# Mutating a nanobody against an AsnC/Lrp family protein

The target was a transcription regulator AsnC/Lrp ligand binding domain-containing protein from Halobacteriales.

Target sequence: MAGTSDPDGSASRREGWPPGERIRELEREGRVDGYVPVLDYDALGMQTVLIRLCVEGDLEDVIAARPDRVTDAYETTGSYDAFLIARFDDLGELNGFLAGLSTDDRVTATTASVVLRTACEHEFARLLD

Starting nanobody (VHH), numbered sequentially along the chain: QVQLQESGGGLVQAGGSLRLSCAASGSGYTLLYTGWYRQAPGKEREFVAGITSSGRTDYADSVKGRFTISRDNDTVYLQMNSLKPEDTAVYYCAALWQDEDYPADLHQYWGQGTQVTVSS

Structure prediction before any mutation:
Amino acid sequence: MAGTSDPDGSASRREGWPPGERIRELEREGRVDGYVPVLDYDALGMQTVLIRLCVEGDLEDVIAARPDRVTDAYETTGSYDAFLIARFDDLGELNGFLAGLSTDDRVTATTASVVLRTACEHEFARLLD
Amino acid sequence: QVQLQESGGGLVQAGGSLRLSCAASGSGYTLLYTGWYRQAPGKEREFVAGITSSGRTDYADSVKGRFTISRDNDTVYLQMNSLKPEDTAVYYCAALWQDEDYPADLHQYWGQGTQVTVSS
């Protein structure tokens, strides 16, 4: 391929290039897993709730047995085994979700915190430089 | 601490009525939502009805038109009319509370349950 359309080693280009070039570089390296919209959950009328669990068994199985409200789930160190970020349309959905966890034999402890204000979320540009 | 006390269960003939109560007591928390759930032997616990502190209600399809949830201060009632044998279950209330000192903290508390038995 004679004319590689993206000249390698263009330090001056990299310094002045639009941010999109860094994203395309990551894509070529297979380091972008996908794309999602950044949502305004407050405008959608959704309440964000942070949930910590102690789980005996597979976290994925516990989540799969629940309505699709969990957008993020992590196994963690510390006093709890897992940390979930979930989004609910109303208090009834939230109460039902917590009720399902409290009656699940694999879940031995649960705490929940409602998000009062989001300071920042999905600020990936800082990770790129 | 928050405590929930259910009452009003019992034995009733099909077509009859019962009124369940869920009385909440405690300090330092604001009640946000109370839900009624029921569990028949060998079945999963299922939602029956719920009410927010602002008075918004929701019902399972199987009880719409027969059951009415209401609140009076810290007590939530479930009026159950036109009862059927399939309504037989242990009825539980579960309430969602917000900590007054730490508003991000939510707590869910359950009552111990009250038996409702509907005979034909």
């Amino acid at each position: 391929m004679a004319g590689t359309s993206d000249p390698d080693g263009s330090a001056s280009r990299r310094e002045g290039w639009p941010p999109g070039e860094r994203i395309r570089e990551l894509e070529r390296e297979g380091r972008v897993d996908g794309y999602v919209p950044v949502l305004d959950y407050d405008a959608l009328g959704m309440q964000t709730v942070l949930i910590r669990l102690c789980v005996e068994g597979d976290l994925e199985d516990v989540i799969a047995a629940r309505p699709d409200r969990v957008t993020d789930a992590y196994e963690t160190t510390g006093s709890y085994d897992a940390f979930l970020i979930a989004r609910f349309d109303d208090l009834g959905e939230l109460n039902g979700f917590l009720a399902g966890l409290s009656t699940d034999d694999r879940v031995t402890a649960t705490t929940a915190s409602v998000v009062l204000r989001t300071a920042c979320e999905h600020e990936f540009a800082r990770l790129l430089d | 601490q928050v405590q929930l006390q259910e009452s009003g269960g019992g034995l009733v003939q099909a077509g009859g009525s019962l009124r369940l109560s869920c009385a909440a007591s405690g300090s330092g928390y604001t009640l946000l939502y109370t839900g009624w759930y029921r569990q028949a032997p060998g079945k999963e616990r299922e939602f029956v009805a719920g009410i927010t502190s602002s008075g918004r209600t929701d019902y399972a399809d199987s009880v719409k038109g027969r059951f009415t949830i209401s609140r009076d201060n810290d007590t939530v009632y479930l009026q159950m009319n036109s009862l059927k044998p399939e309504d037989t279950a242990v009825y539980y209330c579960a309430a969602l509370w917000q900590d007054e000192d730490y508003p991000a903290d939510l707590h869910q508390y359950w009552g111990q349950g009250t038996q409702v038995t509907v005979s034909s």

Nothing was tested at the bench, and every structure and change in binding described here is a model's prediction.

## Design 1: Y33N + L96N

Y33N + L96N gave a far poorer predicted binder than the starting nanobody. Originally, Tyr33 in CDR1 lay against Leu91, Gly92 and Asn95 of a target helix, while Leu96 in CDR3 met the target's Leu94. With both changed to asparagine, the nanobody could not be placed reliably. Small polar amides probably covered this largely nonpolar patch poorly, though the effects of the two mutations could not be separated.

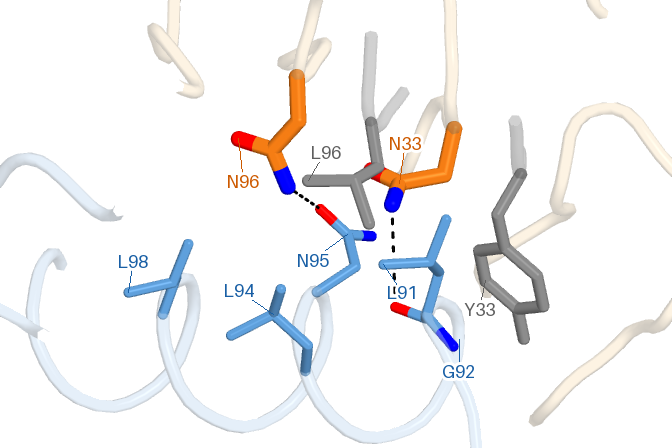
Y33N + L96N near target Leu91, Gly92, Leu94, Asn95 and Leu98, with old side chains in gray, new ones in orange and target residues in blue. These views use one predicted model apiece and draw its polar contacts as dashes; the text follows the consensus of the predictions, so the two can differ.

## Design 2: L96I

L96I ranked far worse than the start. The binder's Leu96 had rested against target Leu94, but isoleucine left no dependable binding arrangement. The two side chains share their size and hydrophobic character and differ in where they branch, which suggested that shape mattered here.

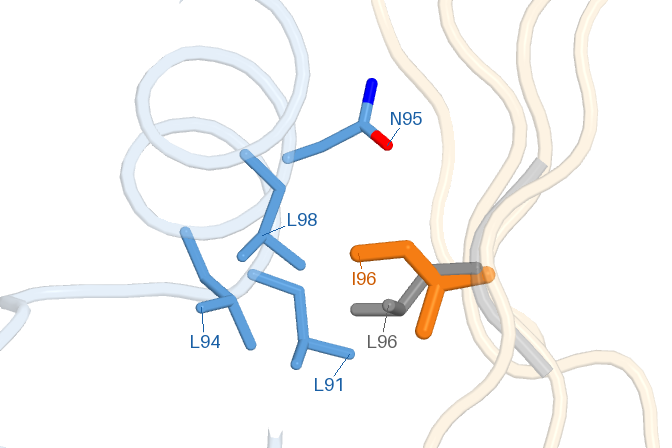
L96I beside target Leu91, Leu94, Asn95 and Leu98.

## Design 3: L32S + Y33H

L32S + Y33H was predicted to destabilize the complex severely. In the starting design, both CDR1 residues touched target Leu91, and Tyr33 also reached target Gly92 and Asn95. The variant's position on the target was uncertain. Serine and histidine offer less nonpolar surface than the residues they replaced, so either or both may have weakened the cover over the helix.

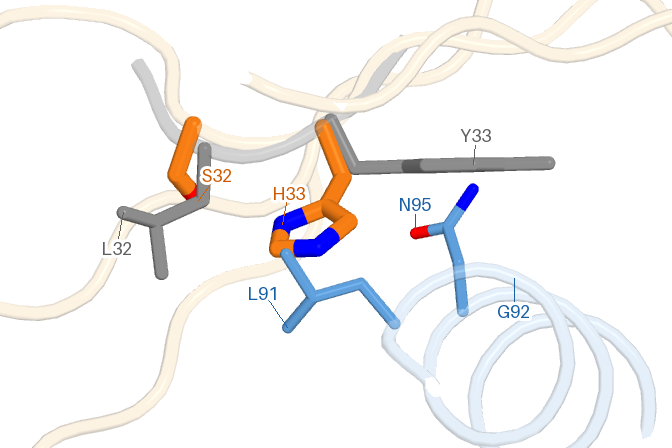
L32S + Y33H overlaid on the earlier design's pose, with target Leu91, Gly92 and Asn95.

## Design 4: L32I + Q108M

With L32I + Q108M, the nanobody ranked far worse than the start. Leu32 had contacted target Leu91. Gln108 in CDR3 had hydrogen-bonded to the backbone of target Asn95 and Ala99 and to the Asn95 side chain, while lying against target Leu98. Methionine cannot reproduce those bonds, and isoleucine moves a branch closer to the backbone. No trustworthy complex emerged to show which difference mattered.

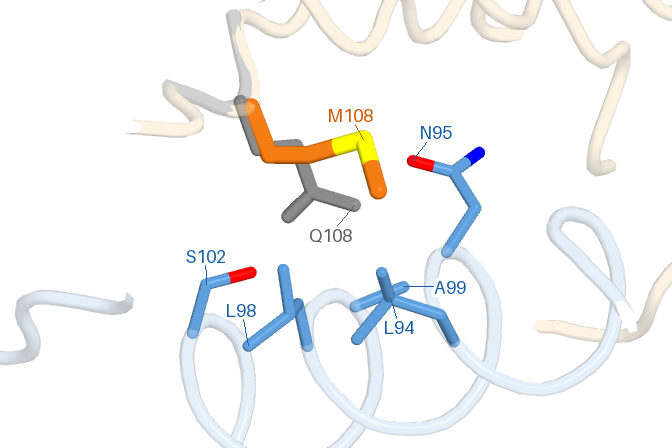
Q108M superimposed on the earlier pose, among target Leu94, Asn95, Leu98, Ala99 and Ser102.

## Design 5: Y33I

Y33I made a much poorer predicted binder, leaving the start as the running best. Where Tyr33 had spanned target Leu91, Gly92 and Asn95, the isoleucine variant had no reliable fit. Hydrophobicity alone therefore seemed insufficient. A broad, flat ring may suit the shallow surface that a glycine leaves on a helix.

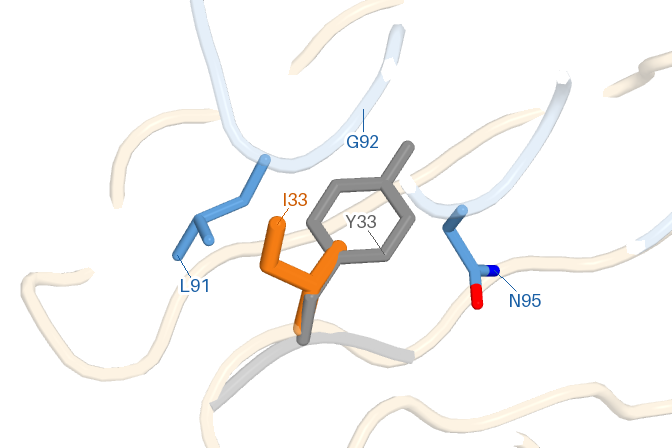
Y33I laid onto the earlier pose, next to target Leu91, Gly92 and Asn95.

## Design 6: A94N

A94N was predicted to stabilize the complex and became the running best. The binder's Ala94, at the base of CDR3, had hydrogen-bonded to target Asn95 through its backbone. Asn94 bonded to the same residue through its side chain, while the binder's Gln108 lost its bond to the Asn95 side chain. An amide can both donate and accept hydrogen bonds, and the new one may have been a better-placed partner for that polar spot on the helix.

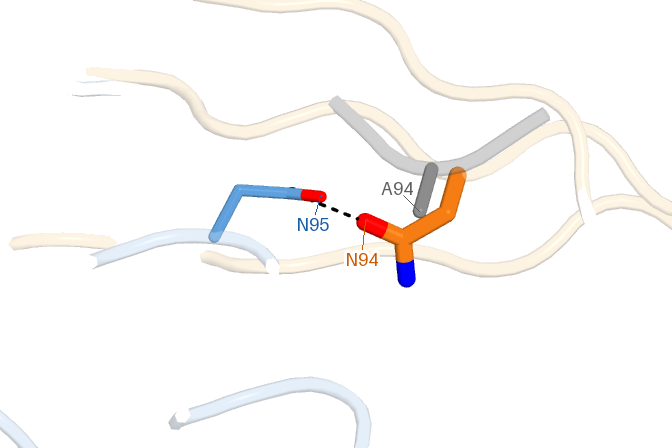
A94N with target Asn95.

## Design 7: R56S + D101Y

Added to A94N, R56S + D101Y ranked better, and all three mutations were carried forward. Arg56 in CDR2 had only grazed target Asp90, and Ser56 made no persistent contact. At CDR3 position 101, neither aspartate nor tyrosine engaged the target consistently. The contacts did not explain the gain, and neither mutation could be credited alone.

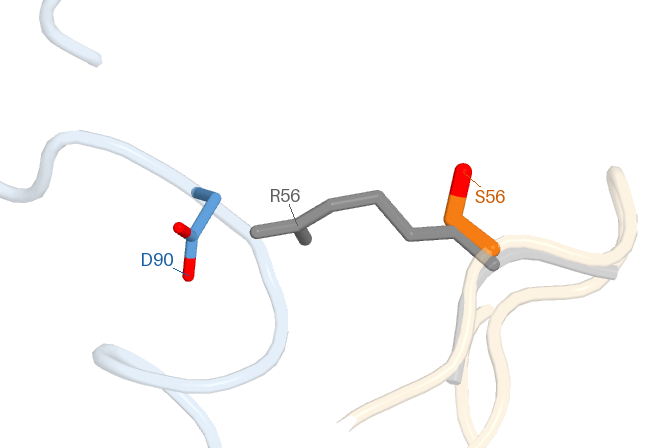
R56S with target Asp90.

## Design 8: L96W

L96W was predicted to destabilize the complex greatly relative to the running best. Leucine had sat against target Leu94, whereas the tryptophan variant could not be positioned with any certainty. The indole may have been too bulky for the space beside the helix. Taken with L96I, this pointed to a site that needed a particular shape.

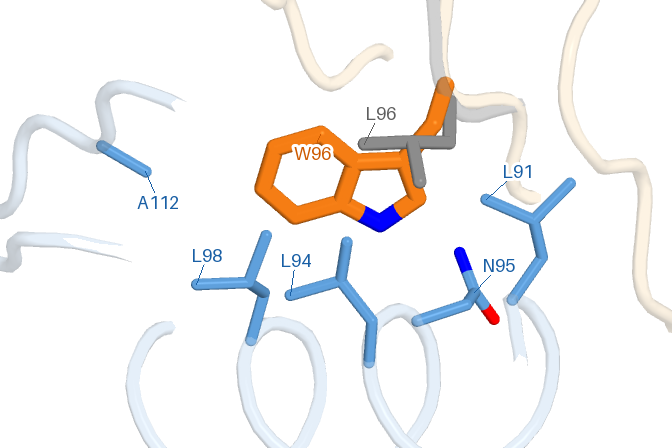
L96W overlaid on the earlier pose, with target Leu91, Leu94, Asn95, Leu98 and Ala112.

## Design 9: L106S

L106S ranked far worse than the running best. Leu106 in CDR3 had formed a backbone-to-backbone hydrogen bond with Ala112 in a target strand and nestled against target Ala112 and Val114. Serine gave no credible bound arrangement. It could in principle make the same backbone bond, so the loss of nonpolar bulk was the likelier cause. A hydrophobic side chain can also help shelter nearby backbone bonds from water.

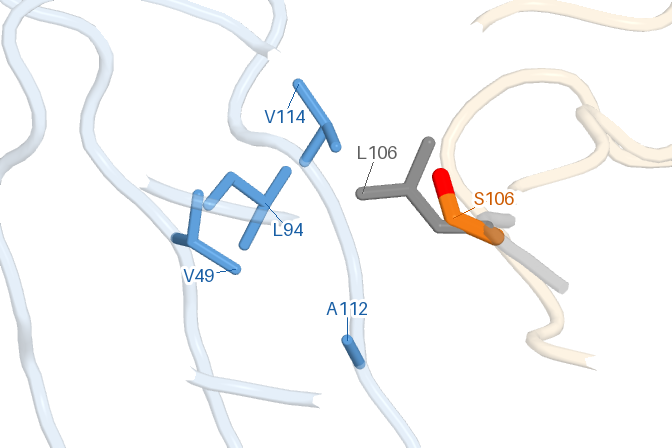
L106S near target Val49, Leu94, Ala112 and Val114.

## Design 10: T52W

T52W produced a far poorer predicted binder. Thr52 in CDR2 had touched target Leu91, but with tryptophan the binding geometry became unreliable. Because the binder's Leu32 and Tyr33 also gathered around that leucine, a large ring system may have crowded an already occupied region.

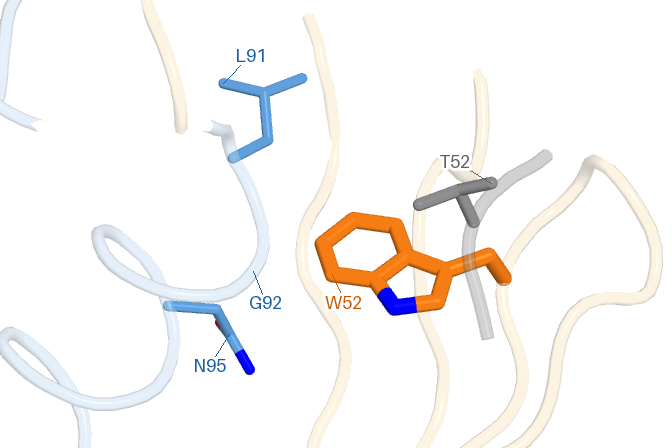
T52W beside target Leu91, Gly92 and Asn95.

## Design 11: D105E

D105E left the ranking essentially unchanged and was not kept. Asp105 in CDR3 had brushed target Ala112 and Ser113, and Glu105 made only glancing contact with Ala112. The mutation preserved the negative charge and added one methylene group, which probably mattered little for a side chain so lightly engaged.

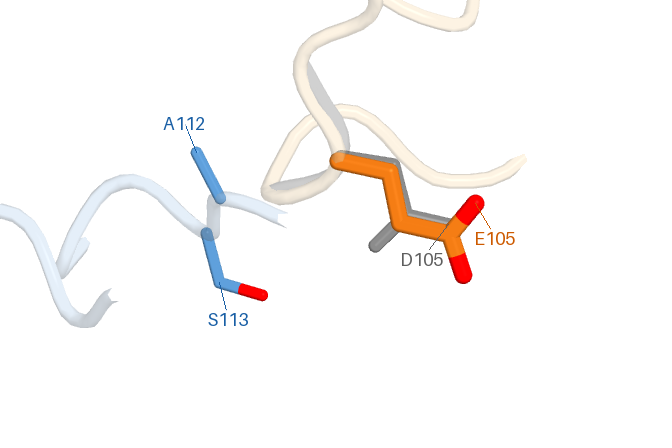
D105E alongside target Ala112 and Ser113.

## Design 12: L32M + A104V

L32M + A104V ranked worse than the running best. Met32 still touched target Leu91. In CDR3, Val104 retained both of alanine's interactions, a main-chain hydrogen bond with target Val114 and contact with target Leu116. These unchanged partners did not account for the decline. Methionine's flexibility or valine's branching could have carried a cost, but neither was tried alone.

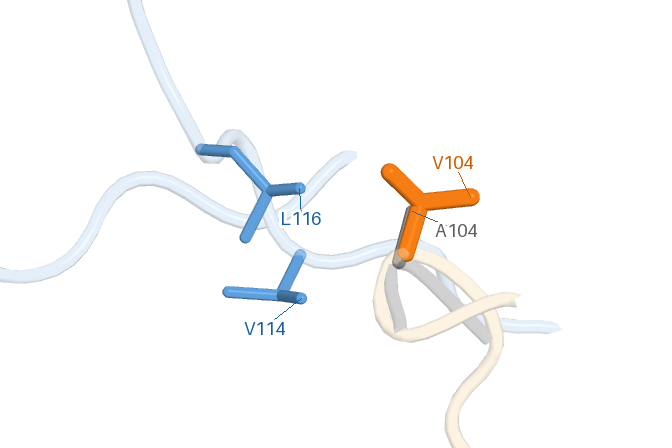
A104V with target Val114 and Leu116.

## Design 13: L96V

With L96V, the nanobody was a much poorer predicted binder. Leucine's contact with target Leu94 gave way to a complex too uncertain to interpret. Valine is shorter and, like isoleucine, branches next to the backbone, so it may have failed to put nonpolar surface where leucine's forked tip had been.

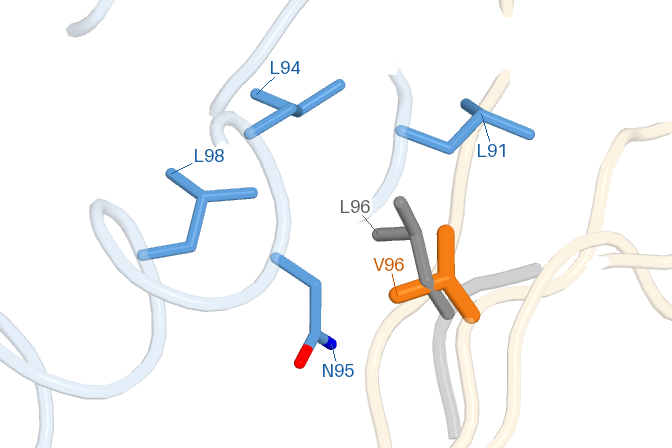
L96V superimposed on the earlier pose, near target Leu91, Leu94, Asn95 and Leu98.

## Design 14: L32M + L106R

L32M + L106R was predicted to destabilize the complex sharply. Leu32 had met target Leu91, and Leu106 had lain against target Ala112 and Val114, but the variant had no dependable placement. Met32 had been compatible with a defined complex in design 12, making arginine the stronger suspect, perhaps because it brought a charge to a nonpolar patch. The pair did not isolate that effect.

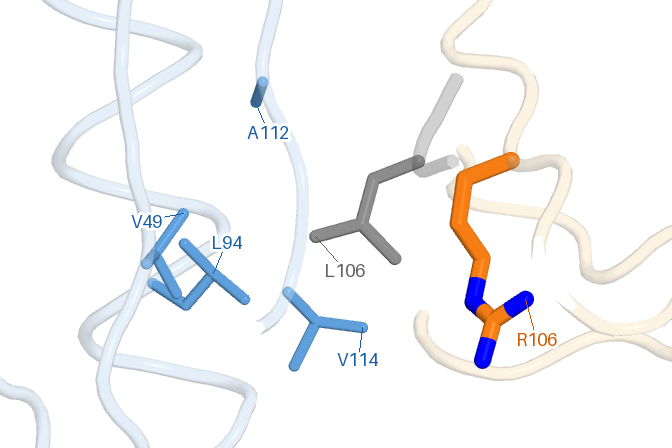
L106R laid onto the earlier pose, with target Val49, Leu94, Ala112 and Val114.

## Design 15: L96A

L96A ranked far worse than the running best. Alanine removed most of the side chain that had reached target Leu94, and the model could no longer settle on a binding mode. An unfilled space was a plausible cause. Smaller, larger and differently branched replacements had all fared badly, consistent with a close fit around leucine.

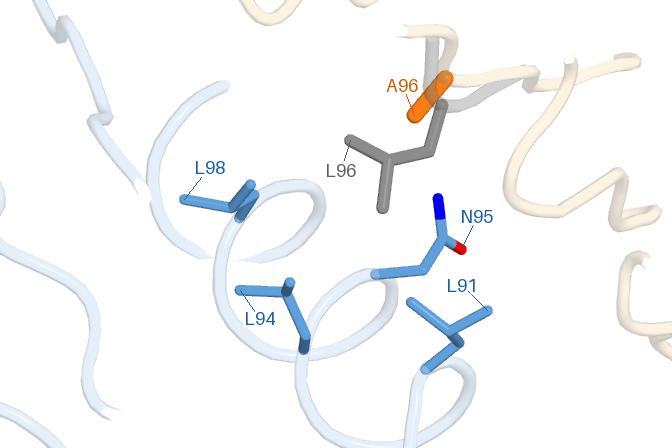
L96A overlaid on the earlier pose, beside target Leu91, Leu94, Asn95 and Leu98.

## Design 16: Q108F

Q108F gave a better predicted binder and became the running best. Gln108 had hydrogen-bonded to the backbone of target Asn95 and Ala99 and touched target Leu98. Phe108 gave up those bonds and lay against both Leu98 and Ala99. Elsewhere in CDR3, Pro103 gained a contact with target Leu116.

Covering this nonpolar stretch of helix with a ring was apparently worth more than glutamine's hydrogen bonds. The result also suggested that losing those bonds was not enough to explain design 4, although that design had lacked Asn94.

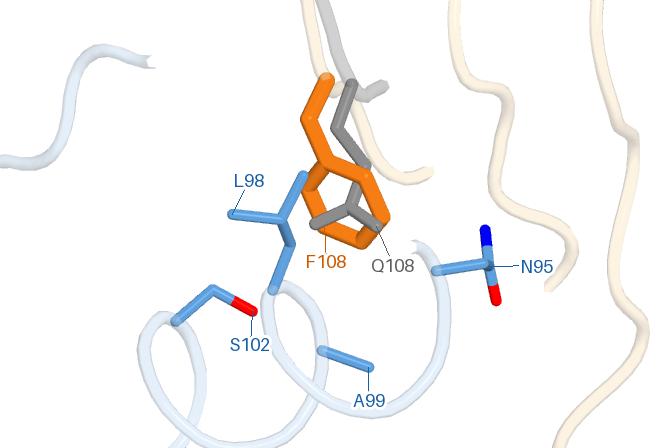
Q108F among target Asn95, Leu98, Ala99 and Ser102.

## Design 17: L32F

L32F was predicted to destabilize the complex and was not retained. Phe32 contacted target Leu91 as leucine had, but the binder's Pro103 lost its contact with target Leu116. The larger ring may have shifted the nanobody enough to loosen CDR3 from another part of the target.

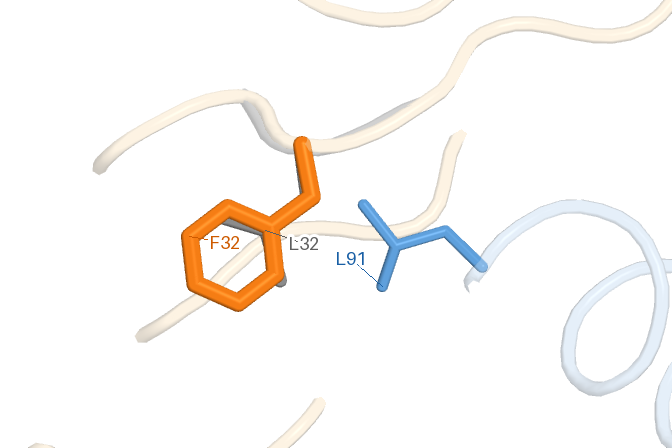
L32F next to target Leu91.

## The final design: R56S + A94N + D101Y + Q108F

The best design overall was design 16, which carried R56S + A94N + D101Y + Q108F. It ranked far better than the start, and its interface was predicted with confidence.

Final sequence: QVQLQESGGGLVQAGGSLRLSCAASGSGYTLLYTGWYRQAPGKEREFVAGITSSGSTDYADSVKGRFTISRDNDTVYLQMNSLKPEDTAVYYCNALWQDEYYPADLHFYWGQGTQVTVSS

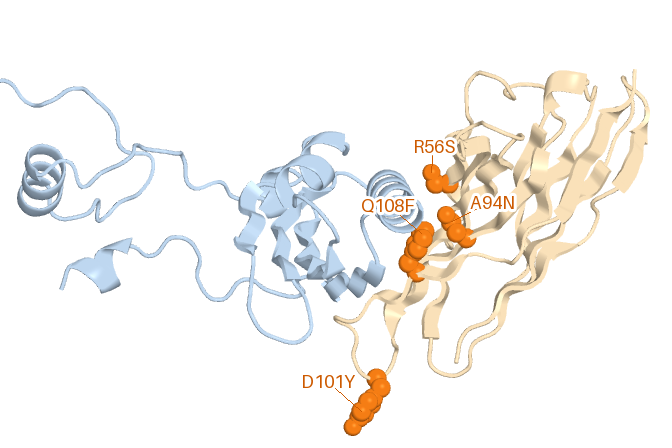
The whole final complex, with the target in pale blue, the binder in pale orange and side chains that differ from the start as orange spheres.

## What this target wants from a binder

The predictions favored closely fitted nonpolar side chains along the target helix from Leu91 to Thr103. On the binder, that meant leucine at 32 against target Leu91, tyrosine at 33 across target Leu91, Gly92 and Asn95, leucine at 96 against target Leu94, and phenylalanine at 108 over target Leu98 and Ala99. For the polar target residue Asn95, they favored an amide partner at binder position 94.

Framework residues completed the modelled cover of the helix, although none was varied. Tyr37 hydrogen-bonded to target Asn95 and touched Ala99, Arg45 met target Thr103, and Trp110 bonded to target Ser102 while contacting Ala99 and Thr103.

Along the target strand, the favored designs paired the backbone of binder Ala104 and Leu106 with target Val114 and Ala112, respectively. They kept a hydrophobic side chain at 106, and in the best design Pro103 joined Ala104 against target Leu116. The binder's Ser56 and Tyr101 were favored as a pair, for reasons the contacts did not reveal.

The predictions argued against changing the size or branching of binder Leu96, trading the Tyr33 ring for isoleucine, making position 106 polar, or placing bulky aromatics at 32 or 52. A new ring helped at 108 and hurt at 32, 52 and 96, so added hydrophobic surface appeared to improve predicted binding only where its shape suited the site.